Fitting an antibody to a yeast FHA domain

One aspartate stood out on the surface of our target, an FHA domain-containing protein from Saccharomycetaceae: it sat on a loop where three side chains of the starting antibody met it. Every structure and binding effect described here was computed, and however plausible, none was measured.

The target sequence was: MKNSVLPQKRYRLTILPDFRPSGLLELESNNKEDILLKHVEPADACEPNTFYAKTSVGQRPLYKLMKYRDDSLVQEFELMDKSSYIVGRASGETVVADIPIEEDTCSKQHCVIQFRQQRDQLKVYLIDLESSNKTTLNGDEIPSSHYVQLHPGDVISSLDSQYDLVFVNS

The starting antibody Fv was: VH: EVQLQESGPGLVKPSETLSLTCTVSGFSSSIYGMSWVRQPPGKGLEWLGVMVTETFPLYNSVFKSRLTISKDNSKNQVSLKLSSVTAADTAVYYCARPRRGTRILAYWGQGTLVTVSS VL: DIVLTQSPDSLAVSLGERATINCRASESLEMFSVDQLHWFQQKPGQPPKLLIYRASTRQSGIPDRFSGSGSRTDFTLTISSLQAEDVAVYYCHQTRSFPQTFGGGTKVEIK

Numbering runs sequentially along each chain. Antibody residues carry VH or VL, and residues without a chain label belong to the target.

That aspartate was Asp140, met by VL Val34, VL Gln36 and VL Arg54. Nearby, VL Phe32 lay against Leu137, Ile142, Pro143 and Val148. From CDR-H3, VH Arg100 formed a salt bridge with Asp164, and VH Arg103 another with Asp154. A script chose the mutations, and each trial was compared with the parent, the best design up to that point.

The first trial, VL M31Q with VL Q36H in CDR-L1, was predicted to enhance affinity greatly. VL residue 31 had no steady contact in either form, and the histidine hydrogen-bonded to Asp140 just as the glutamine had. The visible change lay across the interface: VH Ile31 left Tyr68, while VH Tyr32 settled against Tyr68 and Val166 and hydrogen-bonded to Asp164. The local contacts did not explain so large a gain. Both mutations were carried forward.

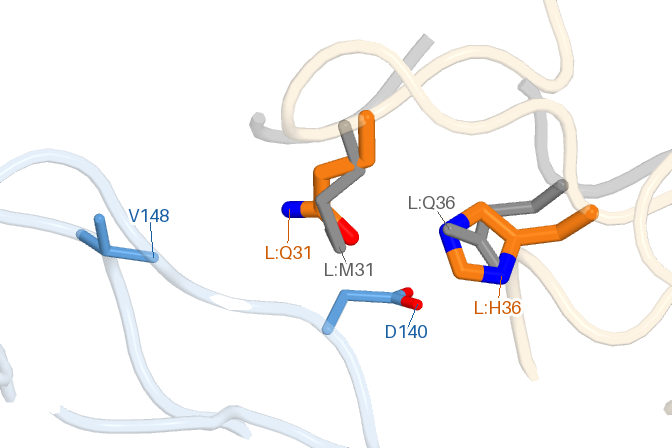
VL Q36H and VL M31Q with Asp140 and Val148, showing old side chains in gray, new ones in orange and target residues in blue. Dashes in these pictures mark polar contacts in a single prediction; the text counts only contacts that most of the models share.

Under VH I31Y and VL Q31T, in the second trial, predicted binding was impaired. In CDR-H1, the new tyrosine reached Tyr68, Asp71 and Asp164, hydrogen-bonding to the last, where isoleucine had held nothing steadily. But VH Tyr32 lost its contacts, so the two rings may have competed for one site. VL residue 31 still had no steady partner. The parent stayed.

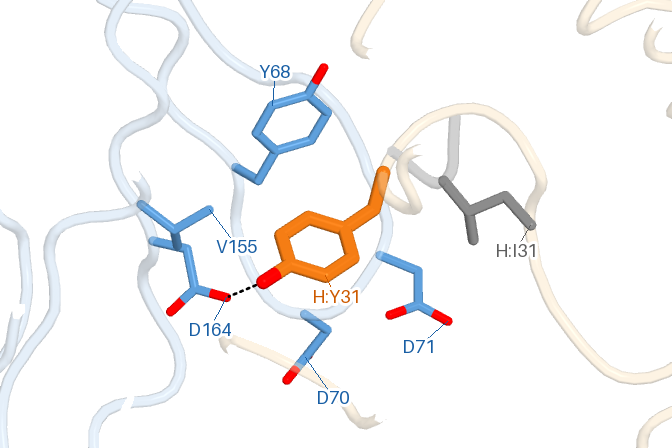
VH I31Y with Tyr68, Asp71 and Asp164.

The third trial applied VH L58I and VH R103K and yielded a binder predicted to equal the parent. Lysine kept the salt bridge to Asp154 and also rested on Asn138, suggesting that either positive side chain could serve. VH residue 58, in CDR-H2, only grazed the target in both forms. Neither mutation was kept.

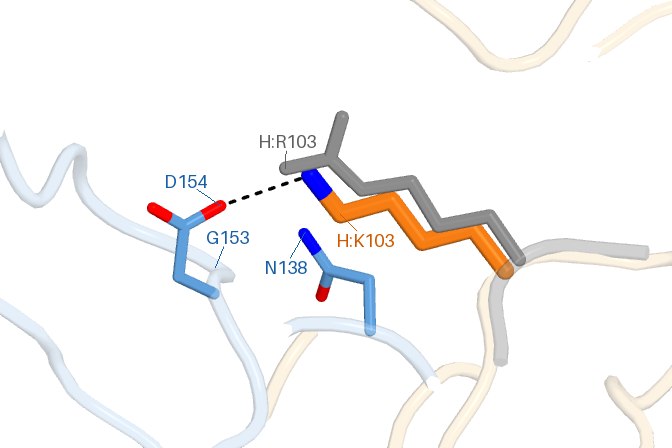
VH R103K with Asn138, Gly153 and Asp154.

Predicted binding after the fourth trial's VH S30N and VH G101R was stronger. In CDR-H3, the glycine had offered only a backbone hydrogen bond to Gly139. Arginine retained it, lay along Val155 and Ser157, hydrogen-bonded to Ser157 and the Ser161 backbone, and formed a salt bridge with Asp164. A long, positive side chain plausibly suited this acidic, polar surface. In CDR-H1, asparagine packed against Asp71, Ser72 and Leu73, where serine had made only glancing contact, so either mutation could have contributed. This design became the parent.

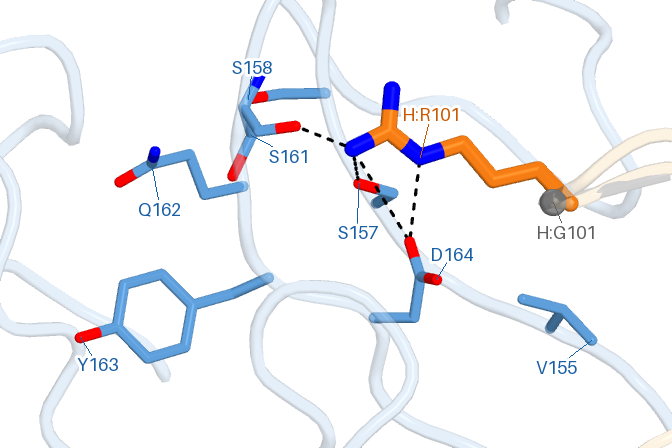
VH G101R with Val155, Ser157, Ser161 and Asp164.

In the fifth trial, the binder with VH T53V and VH P57T, both in CDR-H2, matched the parent in predicted affinity. Valine, shaped like threonine but without its hydroxyl, kept Met66 and Val166 and added Tyr68. VH residue 57 had no steady contact before or after. The parent was retained.

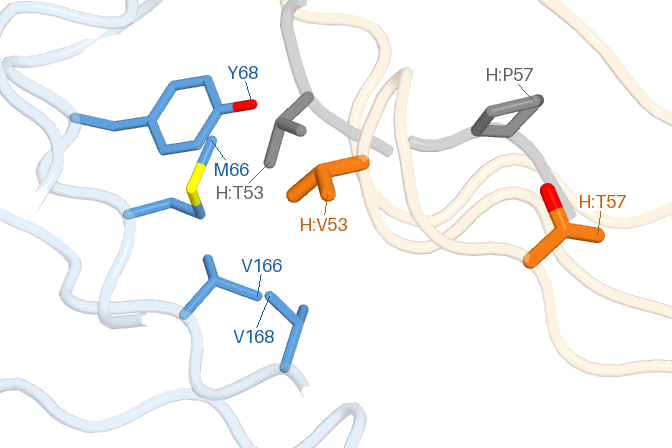
VH T53V and VH P57T with Met66, Tyr68 and Val166.

The sixth trial, VH Y32R with VL S97D, was predicted to preserve affinity. Arginine stayed against Tyr68, gave up Val166, and replaced the tyrosine's hydrogen bond to Asp164 with a salt bridge, apparently an even trade. In CDR-L3, the aspartate brushed Arg10 and Tyr11, where serine had had no steady partner. The pair was set aside.

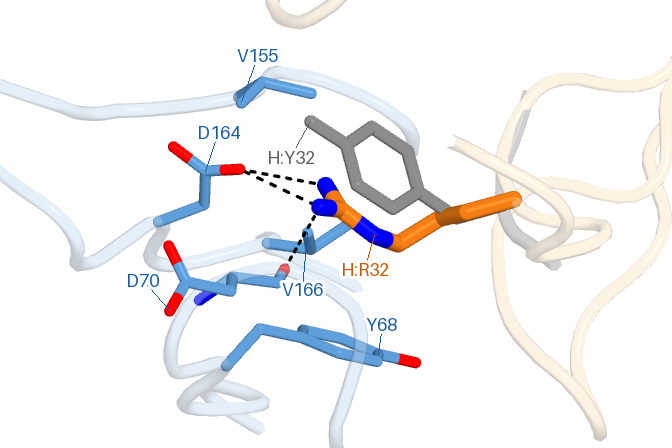
VH Y32R with Tyr68, Asp164 and Val166, the old binder overlaid on the new pose.

Under the seventh trial's VH R103F and VL F98I, modelled binding was impaired. The phenylalanine in VH rested on Asn138 but could not pair with Asp154. In CDR-L3, isoleucine met Lys9, whereas the old ring had skimmed Pro152 and Gly153. Removing a positive charge beside an aspartate was a likely cost, though it was not tested alone. The parent stood.

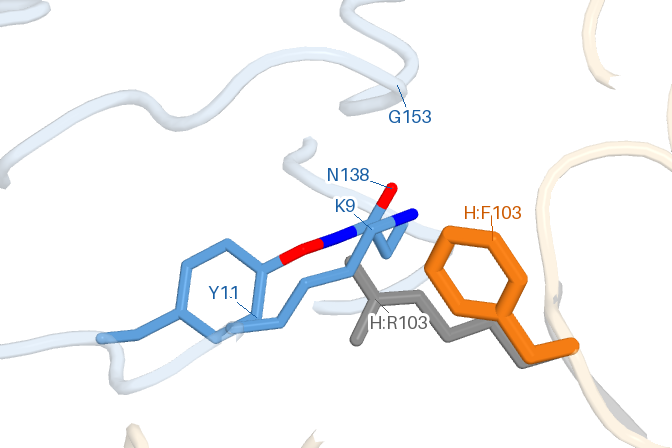
VH R103F with Asn138 and Gly153, the old binder overlaid on the new pose.

VH Y32S and VH F56I, applied in the eighth trial, yielded what was predicted to be a looser binder. Serine scarcely reached Tyr68 and lost Asp164 and Val166. In CDR-H2, phenylalanine had covered Pro152, Val168, Asn169 and Ser170, but isoleucine kept only Val168. Two aromatic surfaces went at once, so this trial could not apportion the loss. Both mutations were dropped.

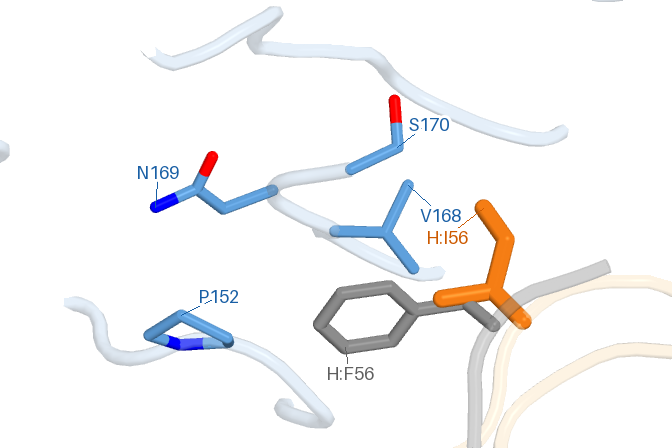
VH F56I with Pro152, Val168, Asn169 and Ser170.

After VH F27L and VH R103K, in the ninth trial, computed binding was about the same. The CDR-H1 leucine brushed Asp71, where phenylalanine had had no steady contact. This time lysine only grazed Asp154, so a positive charge nearby may have been enough without a firm salt bridge. The parent was unchanged.

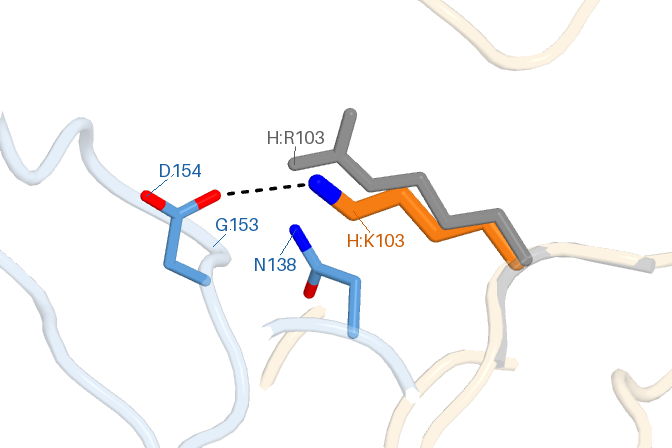
VH R103K with Asn138, Gly153 and Asp154.

The tenth trial's binder, with VH R103F and VL F32R, was predicted to underperform the parent by a wide margin. The Asp154 salt bridge vanished again, the phenylalanine lying on Val155 instead. The VL arginine bonded to Asp140 and the Leu137 backbone but abandoned Ile142, Pro143 and Val148. The fall exceeded that of the seventh trial, hinting that a charge suited this hydrophobic patch poorly, although VH Arg101 also lost some packing. Neither mutation went forward.

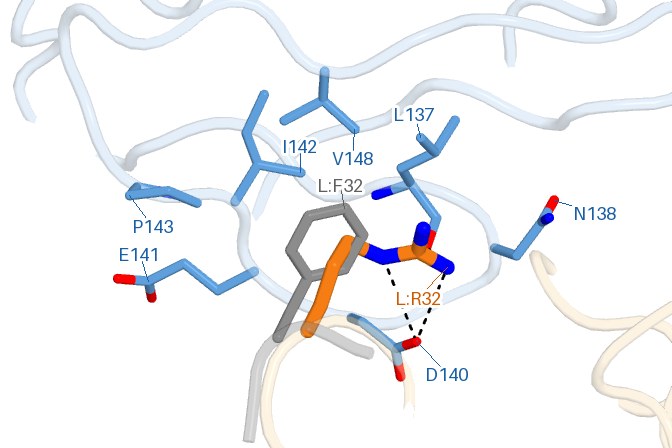
VL F32R with Leu137, Asp140, Ile142, Pro143 and Val148.

The eleventh trial, VH S28P with VH Y32I in CDR-H1, was predicted to preserve affinity. Proline lost the serine's hydrogen bond to the Asp71 backbone. Isoleucine held only Tyr68, giving up Val166 and Asp164. Since arginine had also been tolerated here, enough bulk to reach Tyr68 may have mattered more than the tyrosine's hydrogen bond. The parent remained.

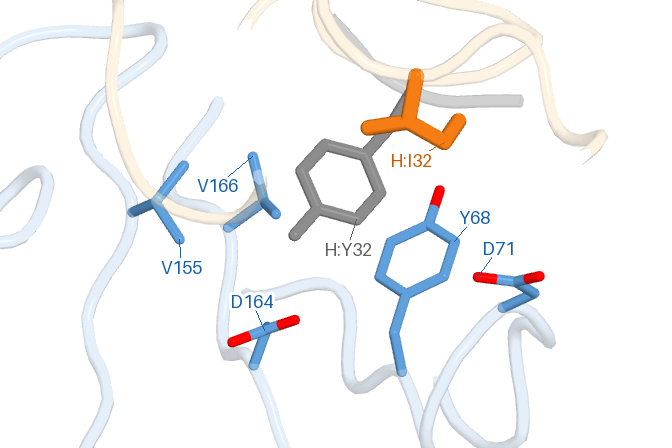
VH Y32I with Tyr68, Asp164 and Val166.

Under VH R100L and VL F32L, in the twelfth trial, predicted binding was impaired. The arginine had bridged Asp70 and Asp164 and hydrogen-bonded to the Gln162 backbone; leucine merely brushed Asp164. The VL leucine lost Pro143 but kept the rest of the hydrophobic patch and touched Asp140. That made the missing charge the likelier cause. The pair was discarded.

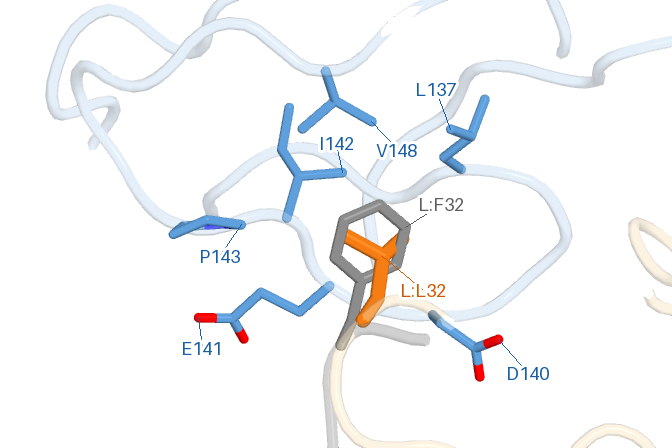
VL F32L with Leu137, Asp140, Ile142, Pro143 and Val148.

Applying VH F56G and VH R101K in the thirteenth trial yielded a binder computed to be about equivalent to the parent. Lysine kept the bonds to Gly139, Ser157, Ser161 and Asp164. Glycine gave up nearly all the ring's contacts, while VH Val52 and VH Thr53 picked up Val168. The ring thus seemed dispensable, which turned suspicion for the eighth trial toward VH Y32S. The parent was kept.

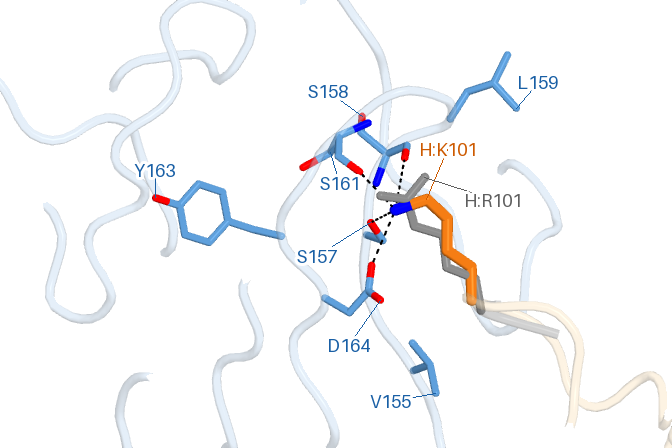
VH R101K with Val155, Ser157, Ser161 and Asp164.

Predicted binding after the fourteenth trial's VH R97H and VL F32Y was about the same. At the base of CDR-H3, histidine lost the arginine's salt bridge to Asp71. Tyrosine held Pro143 and Val148 but let go of Leu137 and Ile142. The contacts did not explain why these losses cost so little. Neither mutation was adopted.

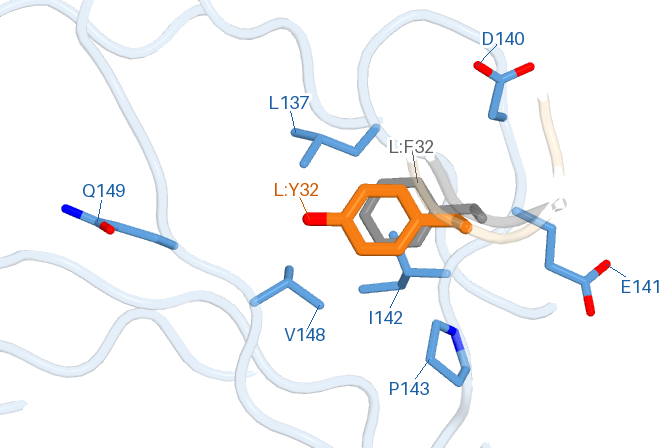
VL F32Y with Leu137, Ile142, Pro143 and Val148.

In the fifteenth trial, the binder with VH N30H and VH R97H matched the parent in modelled affinity. The Asp71 salt bridge went again, and the CDR-H1 histidine kept only Ser72 of the asparagine's partners. This suggested, without proving it, that the fourth trial had owed more to VH G101R. The parent stayed.

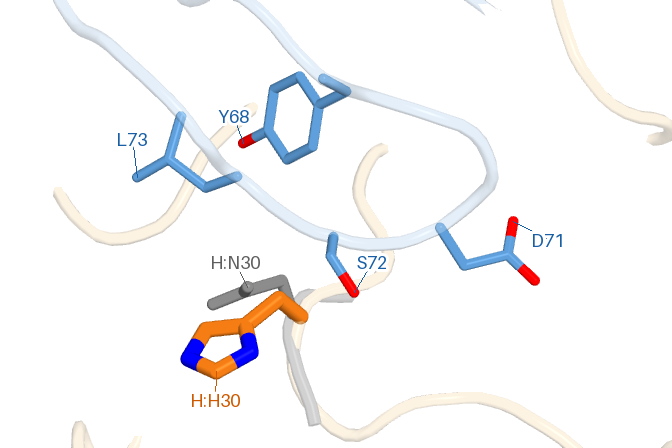
VH N30H with Asp71, Ser72 and Leu73.

The sixteenth trial, VL F32V with VL R54T, was predicted to preserve affinity. Valine touched only Ile142 of the hydrophobic patch. In CDR-L2, threonine lost both the arginine's salt bridge to Asp140 and its hydrogen bond to the Gly139 backbone. Exposed salt bridges often contribute little, which may have been the case here. Both mutations were left behind.

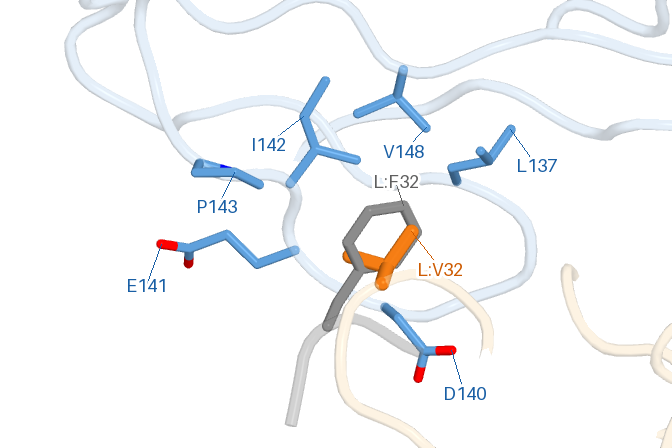
VL F32V with Leu137, Ile142, Pro143 and Val148.

Under VL V34L and VL R54K, in the seventeenth trial, predicted binding was preserved. Leucine rested on Asp140 as valine had, and lysine kept the salt bridge while losing the bond to Gly139. These conservative changes did not displace the parent.

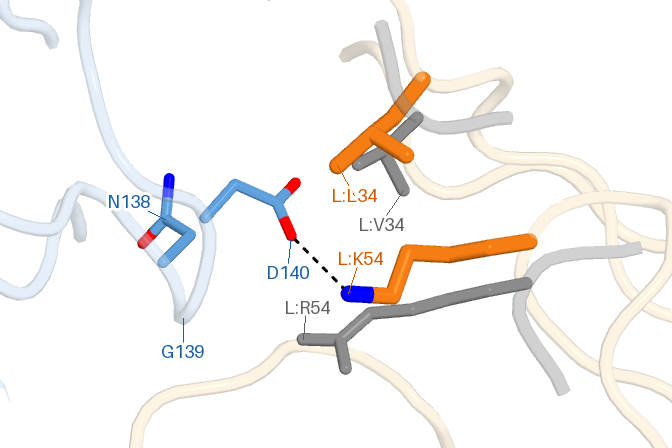
VL R54K and VL V34L with Gly139 and Asp140.

The best design overall was therefore that of the fourth trial, carrying VL M31Q, VL Q36H, VH S30N and VH G101R. It was predicted to bind far better than the start, with a confidently modelled interface.

Its sequence was: VH: EVQLQESGPGLVKPSETLSLTCTVSGFSSNIYGMSWVRQPPGKGLEWLGVMVTETFPLYNSVFKSRLTISKDNSKNQVSLKLSSVTAADTAVYYCARPRRRTRILAYWGQGTLVTVSS VL: DIVLTQSPDSLAVSLGERATINCRASESLEQFSVDHLHWFQQKPGQPPKLLIYRASTRQSGIPDRFSGSGSRTDFTLTISSLQAEDVAVYYCHQTRSFPQTFGGGTKVEIK

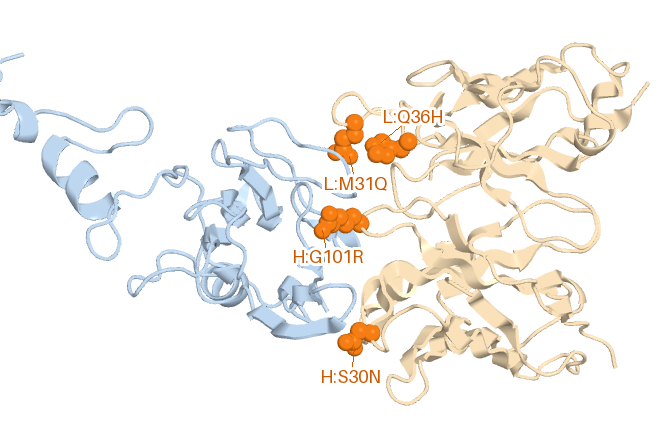
The final complex, with the target in pale blue, the binder in pale orange and side chains differing from the start as orange spheres.

So what did this target want? With the caution that mutations always came in pairs, the predictions favored a positively charged CDR-H3 facing its aspartates: arginine at VH 100 between Asp70 and Asp164, and arginine or lysine at VH 101 by Asp164 and at VH 103 by Asp154. They favored a side chain at VH 32 large enough to reach Tyr68, and an uncharged one at VL 32 over the patch around Ile142. Histidine at VL 36, bonded to Asp140, and glutamine at VL 31 were favored together, for reasons the contacts left open.

The ring at VH 56 and the salt bridges from VH 97 and VL 54 appeared optional. The changes to avoid were those found in designs predicted to bind less well, chiefly hydrophobic replacements at VH 100 or VH 103, serine at VH 32, a competing tyrosine at VH 31, and arginine at VL 32.